# Minibinder variants against Haemophilus influenzae NlpC

The target is the NlpC/P60 domain of the probable endopeptidase NlpC homolog from Haemophilus influenzae.

Target sequence: LMGDKALASVYNEWVGTRYRMGGTTKRGIDCSAFMQTTFSEVFGIELPRSTAEQRHLGRKINKSELKKGDLVFFRKNNHVGVYIGNNQFMHASTGQGVTISSLDEKYWARTYTQSRRIM

Starting minibinder sequence: MSRRERRVYRRLYRLLKFMLRAPRSELRGWDPSTFRIYVRSFRRLGGALTPEGRRAIREFERVIRSL

The predicted pose of the binder on its target:
Amino acid sequence: LMGDKALASVYNEWVGTRYRMGGTTKRGIDCSAFMQTTFSEVFGIELPRSTAEQRHLGRKINKSELKKGDLVFFRKNNHVGVYIGNNQFMHASTGQGVTISSLDEKYWARTYTQSRRIM
Amino acid sequence: MSRRERRVYRRLYRLLKFMLRAPRSELRGWDPSTFRIYVRSFRRLGGALTPEGRRAIREFERVIRSL
């Protein structure tokens, strides 16, 4: 996919950045701000600031049809990440900061809400 | 314009052109605010500074108004 190297580059730059509600920088970033950073850098798309705005963008995608770049939402649409293939997504985790997690992991499987394609 | 900016400019220009060719029925399934985000993003990258960019914006906006 066209975005593979750019997604990896964003991850390498931001991995480990701690979570901070309302944060937008390397000193702390929240989940939706990290999506803004990622989509701006990788796709040139300026996403809206909040998860509440991001959760209805594009079109709904079945979990089985996920492709790299799709947005994935958790905890009743209150948390967001970007799918990077192999059942994995990149996000700013409240507990671990910017990291890669698996949709197979119990917590994320249980709290999965929906996915959206905007590319 | 930087090398990264040129790359994402071209990608977003191609996205607008691709969406112009999509069936209207498919586009009606999309959240409309998404299309406004595409145009805003493309303008931010300088899309309105060239004749071809302005044309792409006009054509795209005409299509989404018709939905």

All structures and outcomes described here are computed predictions, and none has been verified by measurement.

## Helix 3 and the loop before it

The first variant mutates Ser41 to Tyr in the binder's helix 3, where the serine rests against target Ile45 and hydrogen-bonds to the backbone of Glu46. The mutation is predicted to weaken binding greatly. The binder can no longer be placed reliably on the target, so its new contacts are unknown. A serine that reaches the target's backbone probably leaves too little room for an aromatic ring. The starting design remains the parent sequence, the best design so far and the basis for the next variant.

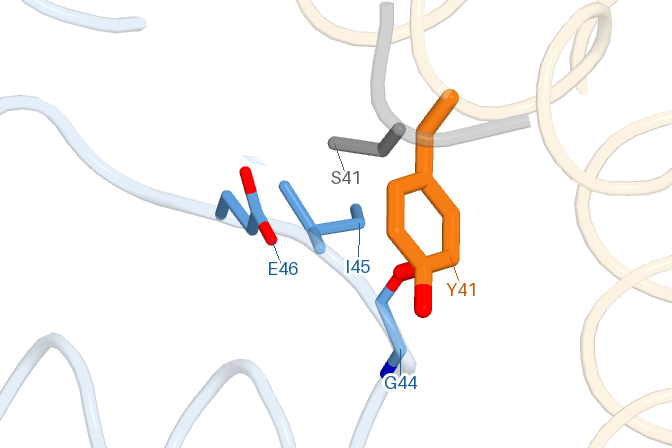
Binder Ser41 to Tyr, with the old side chain in gray, the new one in orange, and target Gly44, Ile45 and Glu46 in blue. Here and below, any dashes link polar atoms that lie close in one sampled model; only those that persist from model to model count as bonds in the text.

In the binder's loop, Asp31 to Pro replaces a residue that touches target His56 and Leu57 and shares a backbone-to-backbone hydrogen bond with Gly58. Predicted affinity decreases sharply. Proline still touches target Gly58, but the hydrogen bond and the His56 and Leu57 contacts are gone, and other contacts shift along the interface. Proline has no amide hydrogen and restricts the backbone, either of which could explain the lost bond.

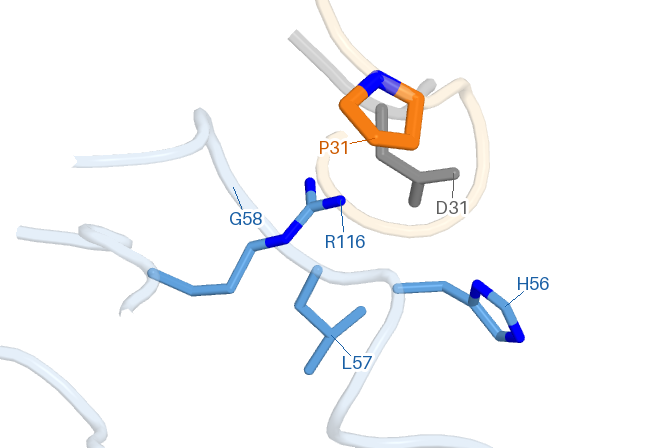
Binder Asp31 to Pro, shown with target His56, Leu57, Gly58 and Arg116.

Asp31 to Asn alters the same binder residue, which lies along target His56, Leu57 and Gly58. This is predicted to be tolerated, with no clear gain, and the parent sequence keeps Asp. Asparagine preserves the backbone bond to target Gly58 and adds a hydrogen bond to the backbone of His56. The main chain at this position appears to matter more than the negative charge.

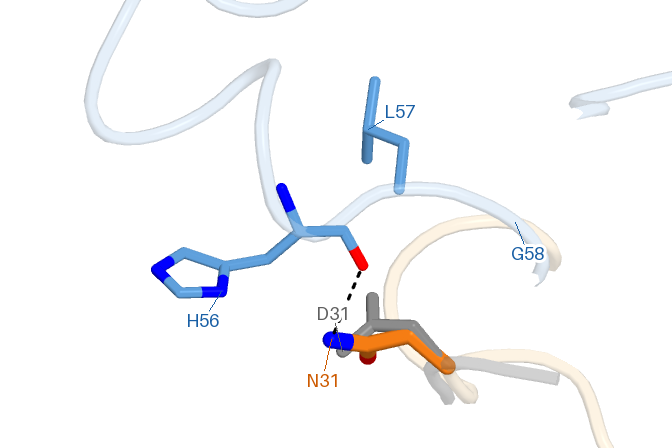
Binder Asp31 to Asn beside target His56, Leu57 and Gly58.

## The contact faces of helices 1 and 3

Val8 to Leu lengthens a side chain in the binder's helix 1 that sits against target Phe43 and Gly44. The mutation is predicted to strengthen binding, and Leu8 enters the parent sequence. Leucine has the same partners, while binder Leu12 now meets target Ile45 and binder Arg7 meets target Met2. Binder Arg4 loses its hydrogen bond to target Ser40. The longer side chain may settle the helix more favorably against this stretch of the target.

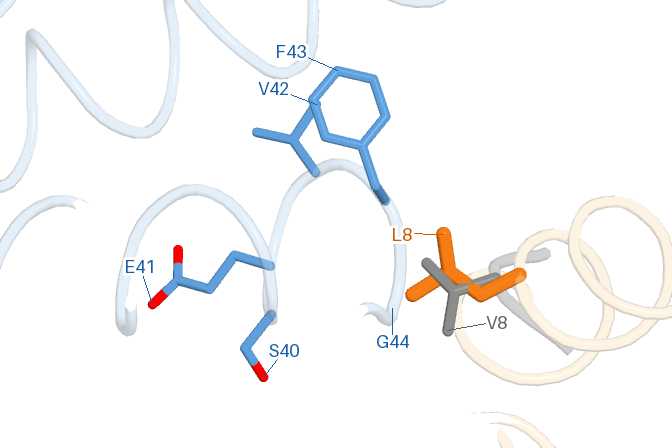
Binder Val8 to Leu, with the target segment from Ser40 to Gly44.

The next variant pairs Tyr38 to Trp with Arg44 to Lys in the binder's helix 3. The tyrosine touches target Ile45 and hydrogen-bonds to the backbone of Ile118, and the arginine forms a salt bridge with target Glu46. Predicted affinity increases, and both mutations are carried forward. Trp38 retains the hydrogen bond and lies against target Ile118 and Met119, Lys44 retains the salt bridge, and binder Trp30 gains contact with target Arg117 and Met119. An indole offers a broad nonpolar face along with a hydrogen-bond donor, which plausibly suits this site, but neither mutation can be credited alone.

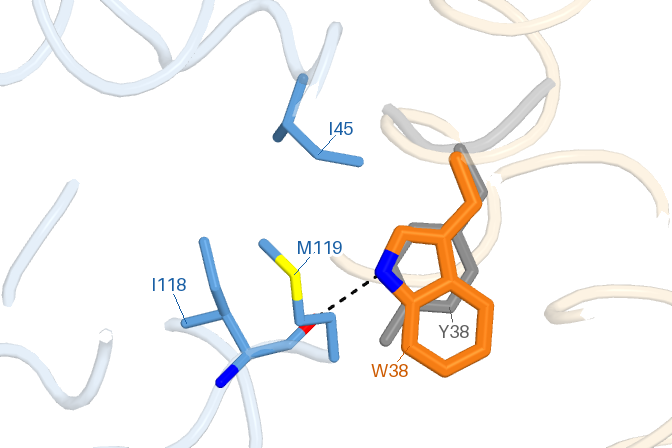
Binder Tyr38 to Trp near target Ile45, Ile118 and Met119.

Back in helix 1, Arg11 to Ile replaces a binder residue that touches target Met2. The change is predicted to be damaging and is not kept. Isoleucine also reaches only Met2, and although its neighbors gain contacts, binder Trp38 parts from target Met119. A short side chain that branches near the backbone may fill this space poorly.

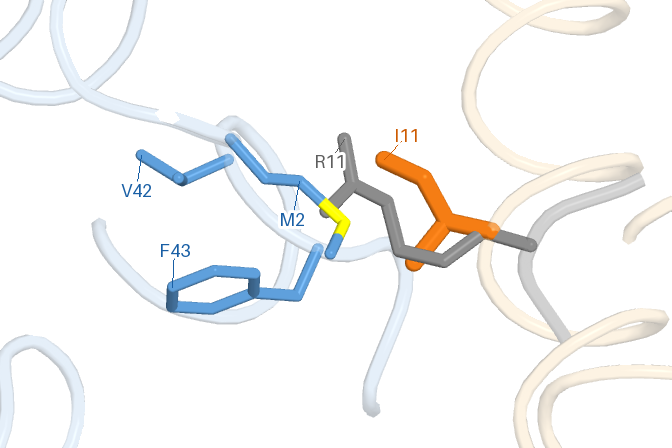
Binder Arg11 to Ile, shown with target Met2, Val42 and Phe43.

Ser33 to Thr adds a methyl group early in the binder's helix 3, where the serine only grazes target Leu57. Predicted affinity is essentially unchanged, so Ser33 stays. Threonine makes fuller contact with that leucine, but the added surface is probably too small to matter.

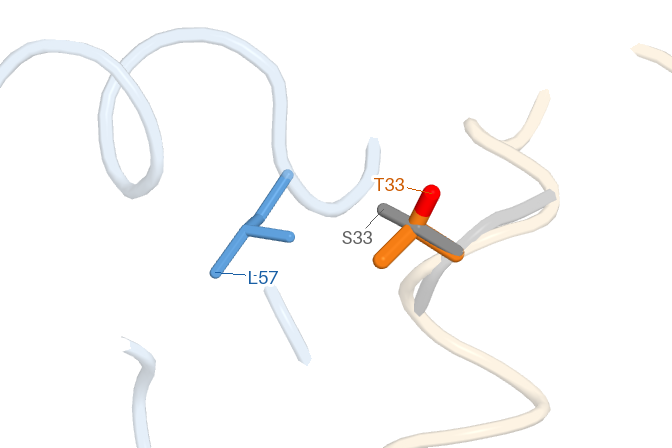
Binder Ser33 to Thr next to target Leu57.

Arg11 to Met puts a flexible, uncharged side chain where the binder's arginine meets target Met2. It is predicted to be tolerated without improving on the parent sequence. Methionine touches both Met2 and Phe43 of the target, but binder Trp38 loses target Met119, and binder Lys44 loses its salt bridge. These gains and losses may roughly cancel.

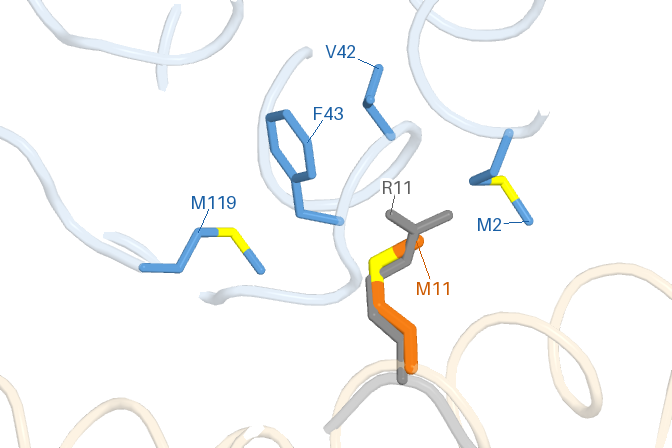
Binder Arg11 to Met among target Met2, Val42, Phe43 and Met119.

## The loop and the middle of helix 3

Asp31 to Pro and Ser41 to Gln together change binder residues that hydrogen-bond to the target's backbone, at Gly58 and Glu46 respectively. The pair is predicted to be severely damaging, and the model gives no trustworthy arrangement of the complex. Proline alone was already very costly in the starting design, so the glutamine's share cannot be judged.

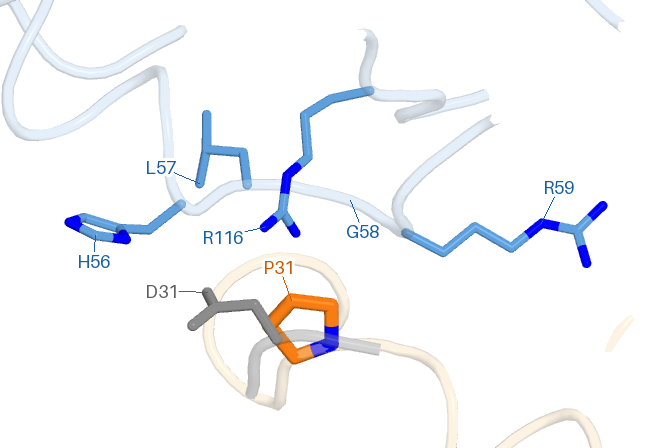
Binder Asp31 to Pro, with target His56 through Arg59 and Arg116.

Trp30 to Tyr shrinks a ring in the binder's loop that spans target Gly58, Arg59, Arg117, Ile118 and Met119. Predicted binding holds about level, and the parent sequence keeps Trp. Tyrosine covers only target Gly58 and Arg59, while binder Arg11 gains a hydrogen bond to the backbone of target Val42. Either that bond compensates, or the tryptophan's extra reach contributes little.

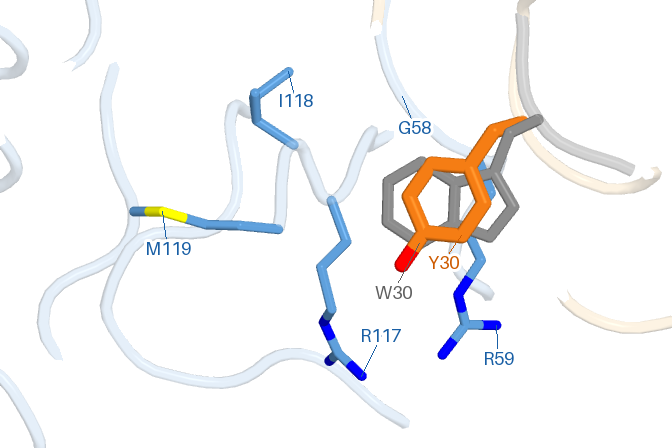
Binder Trp30 to Tyr beside target Gly58, Arg59 and Arg117 through Met119.

Trp38 to Lys exchanges the binder ring that lies on target Ile118 and Met119 for a charged chain. Predicted affinity decreases. Lysine still touches Ile118 and hydrogen-bonds to its backbone, but target Met119 loses contact with binder positions 15, 30 and 38. This suggests that the hydrogen bond alone is not enough, and that the ring supports a nonpolar cluster around the end of the target chain.

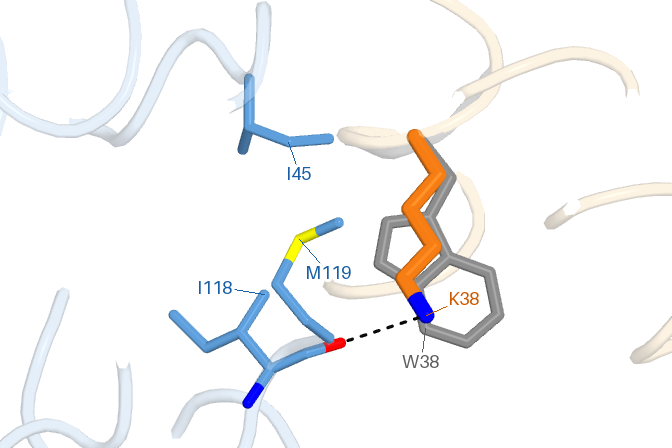
Binder Trp38 to Lys, shown with target Ile45, Ile118 and Met119.

One position earlier in the binder, Ile37 to Lys replaces a side chain nestled against target Pro48 and Leu57. This is predicted to weaken binding drastically, and Ile37 stays. The modelled placement is too uncertain to yield new contacts. A likely cause is the cost of putting a charge against nonpolar side chains while giving up the isoleucine's packing.

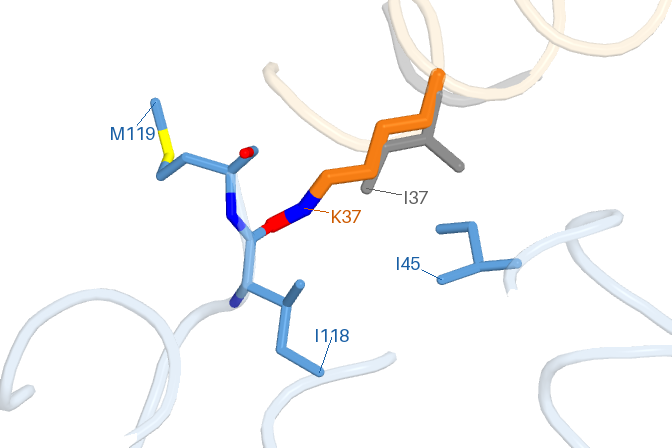
Binder Ile37 to Lys, with the old binder laid onto the new pose and target Ile45, Ile118 and Met119 drawn.

## Helix 1 and the loop region

Another variant combines Leu8 to Phe with Trp30 to Thr. Binder Leu8 touches target Phe43 and Gly44, and binder Trp30 reaches from target Gly58 and Arg59 to the chain's last residues. Together the mutations are predicted to weaken binding, and neither is kept. Phe8 adds target Val42, but Thr30 touches only Gly58, and binder Leu15 and Trp38 both lose target Met119. Removing the loop's aromatic ring is a plausible cause, though crowding by Phe8 cannot be excluded.

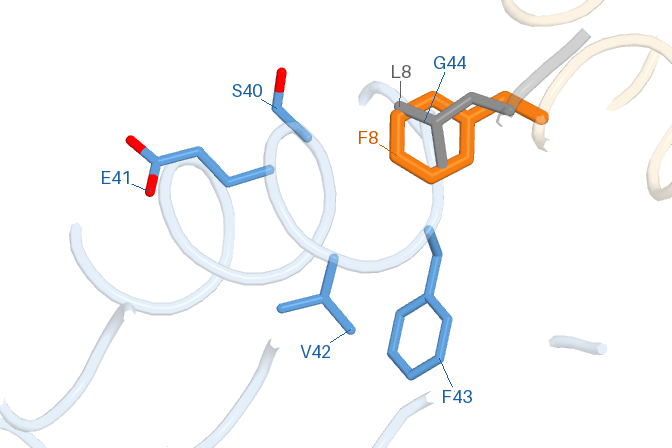
Binder Leu8 to Phe along target Ser40 through Gly44.

Arg11 to Phe places a ring at the helix 1 position where the binder's arginine touches only target Met2. The mutation is predicted to be advantageous and joins the parent sequence. Phenylalanine bridges target Met2, Phe43 and Met119, and binder Leu12 gains target Gly44. Aromatic rings pack well with methionines and with other rings, and this one seems to fill a nonpolar patch that Ile and Met cover only partly.

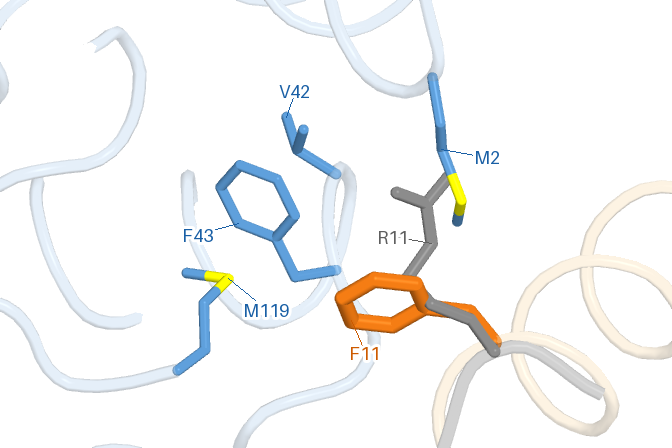
Binder Arg11 to Phe, with target Met2, Val42, Phe43 and Met119.

On this parent sequence, Asp31 to Pro again replaces the binder residue that touches target His56 and Leu57 and pairs with the backbone of Gly58. Predicted affinity decreases, though less steeply than in the starting design. Proline once more keeps only a contact with Gly58, without the hydrogen bond. Binder Leu8 and Leu12 also lose target Gly44, and binder Phe11 loses target Phe43, suggesting that a disturbed loop shifts helix 1 too.

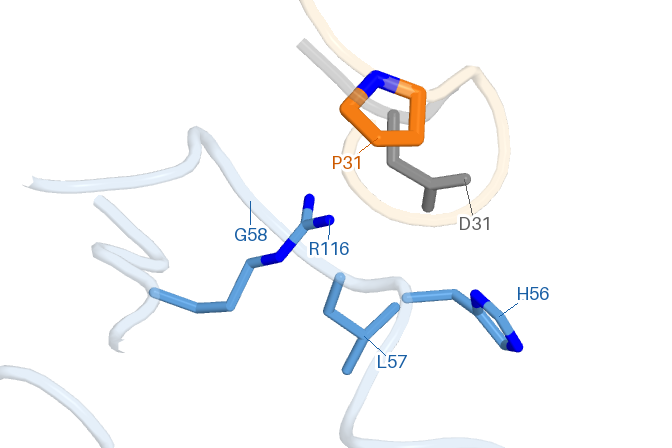
Binder Asp31 to Pro near target His56, Leu57, Gly58 and Arg116.

Gly29 to Ser comes next, together with Asp31 to Asn. The glycine, in the binder's helix 2, only brushes target Gly58 and Arg59, while the aspartate lies along target His56 through Gly58. The pair is predicted to leave binding much as it was and is not adopted. Ser29 stays marginal, and Asn31 keeps the backbone bond to Gly58 while adding a hydrogen bond to the backbone of His56. That extra bond may simply replace one made with water.

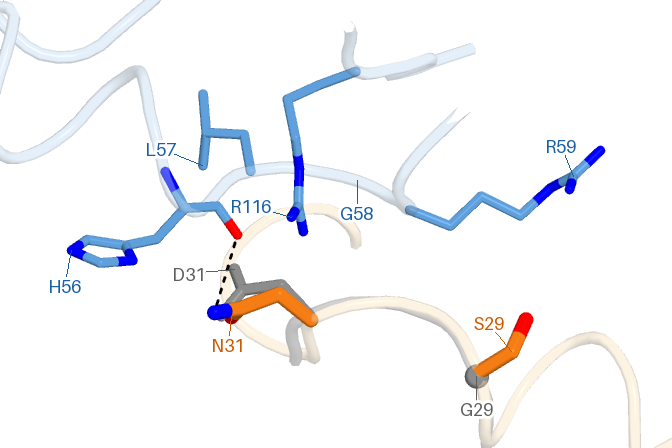
Binder Asp31 to Asn and Gly29 to Ser, with target His56 through Arg59 and Arg116.

Arg4 to Gln and Leu8 to Asn both fall in the binder's helix 1, where the arginine forms a salt bridge with target Glu41 and the leucine rests on target Phe43 and Gly44. The combination is predicted to be tolerated, with no clear advantage, and the parent sequence stands. Gln4 hydrogen-bonds to the backbone of target Val42, and Asn8 to that of Glu41 while keeping the leucine's partners. These bonds may offset the lost salt bridge and the lost contact between binder Leu12 and target Ile45, but the individual effects are not separable.

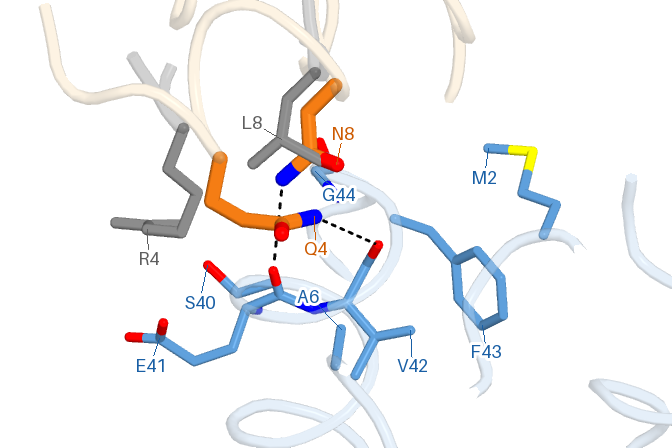
Binder Leu8 to Asn and Arg4 to Gln, with target Met2, Ala6 and Ser40 through Gly44.

Gly29 to Ser, now alone, adds a small side chain where the binder skims target Gly58 and Arg59. Predicted affinity hardly moves, and Gly29 is retained. The serine makes no firmer contact, while binder Arg7 gains target Met2 and binder Leu12 loses target Ile45. Position 29 is probably too peripheral for so small a change to count.

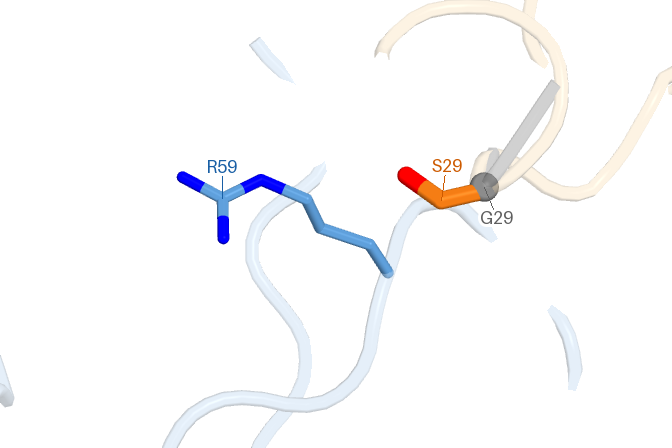
Binder Gly29 to Ser beside target Arg59.

## The interface as a whole

The best design overall carries Val8 to Leu, Arg11 to Phe, Tyr38 to Trp and Arg44 to Lys. It is predicted to bind far more strongly than the starting design, and its interface is modelled with confidence.

Final minibinder sequence: MSRRERRLYRFLYRLLKFMLRAPRSELRGWDPSTFRIWVRSFRKLGGALTPEGRRAIREFERVIRSL

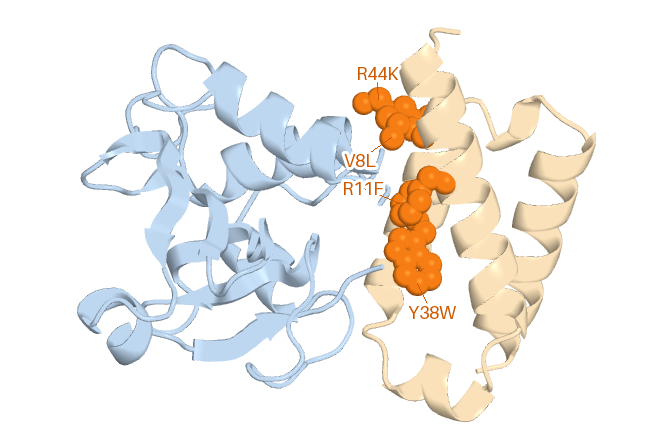
The final complex, with the target in pale blue, the binder in pale orange, and side chains that differ from the start as orange spheres.

The predictions favor a binder that covers the target's nonpolar side chains and hydrogen-bonds to its exposed backbone. The preferred packing comes from Phe at binder position 11 against target Met2, Phe43 and Met119, Leu rather than Val at 8 against target Phe43 and Gly44, and Ile at 37 against target Pro48 and Leu57. Trp suits position 38, where it both packs and bonds to the backbone of target Ile118. Either Trp or Tyr serves at 30, over target Gly58 and Arg59.

Among the binder's polar positions, the predictions favor Asp or Asn at 31, with the main chain free to pair with target Gly58, and a small serine at 41, reaching the backbone of target Glu46. Lys or Arg at 44 can form the salt bridge to that glutamate. Positions 29 and 33 accept small changes, and Gln4 with Asn8 is a workable polar alternative in helix 1. The predictions argue against proline at 31, a bulky ring at 41, lysine at 37 or 38, isoleucine at 11, and the pairing of Phe8 with Thr30.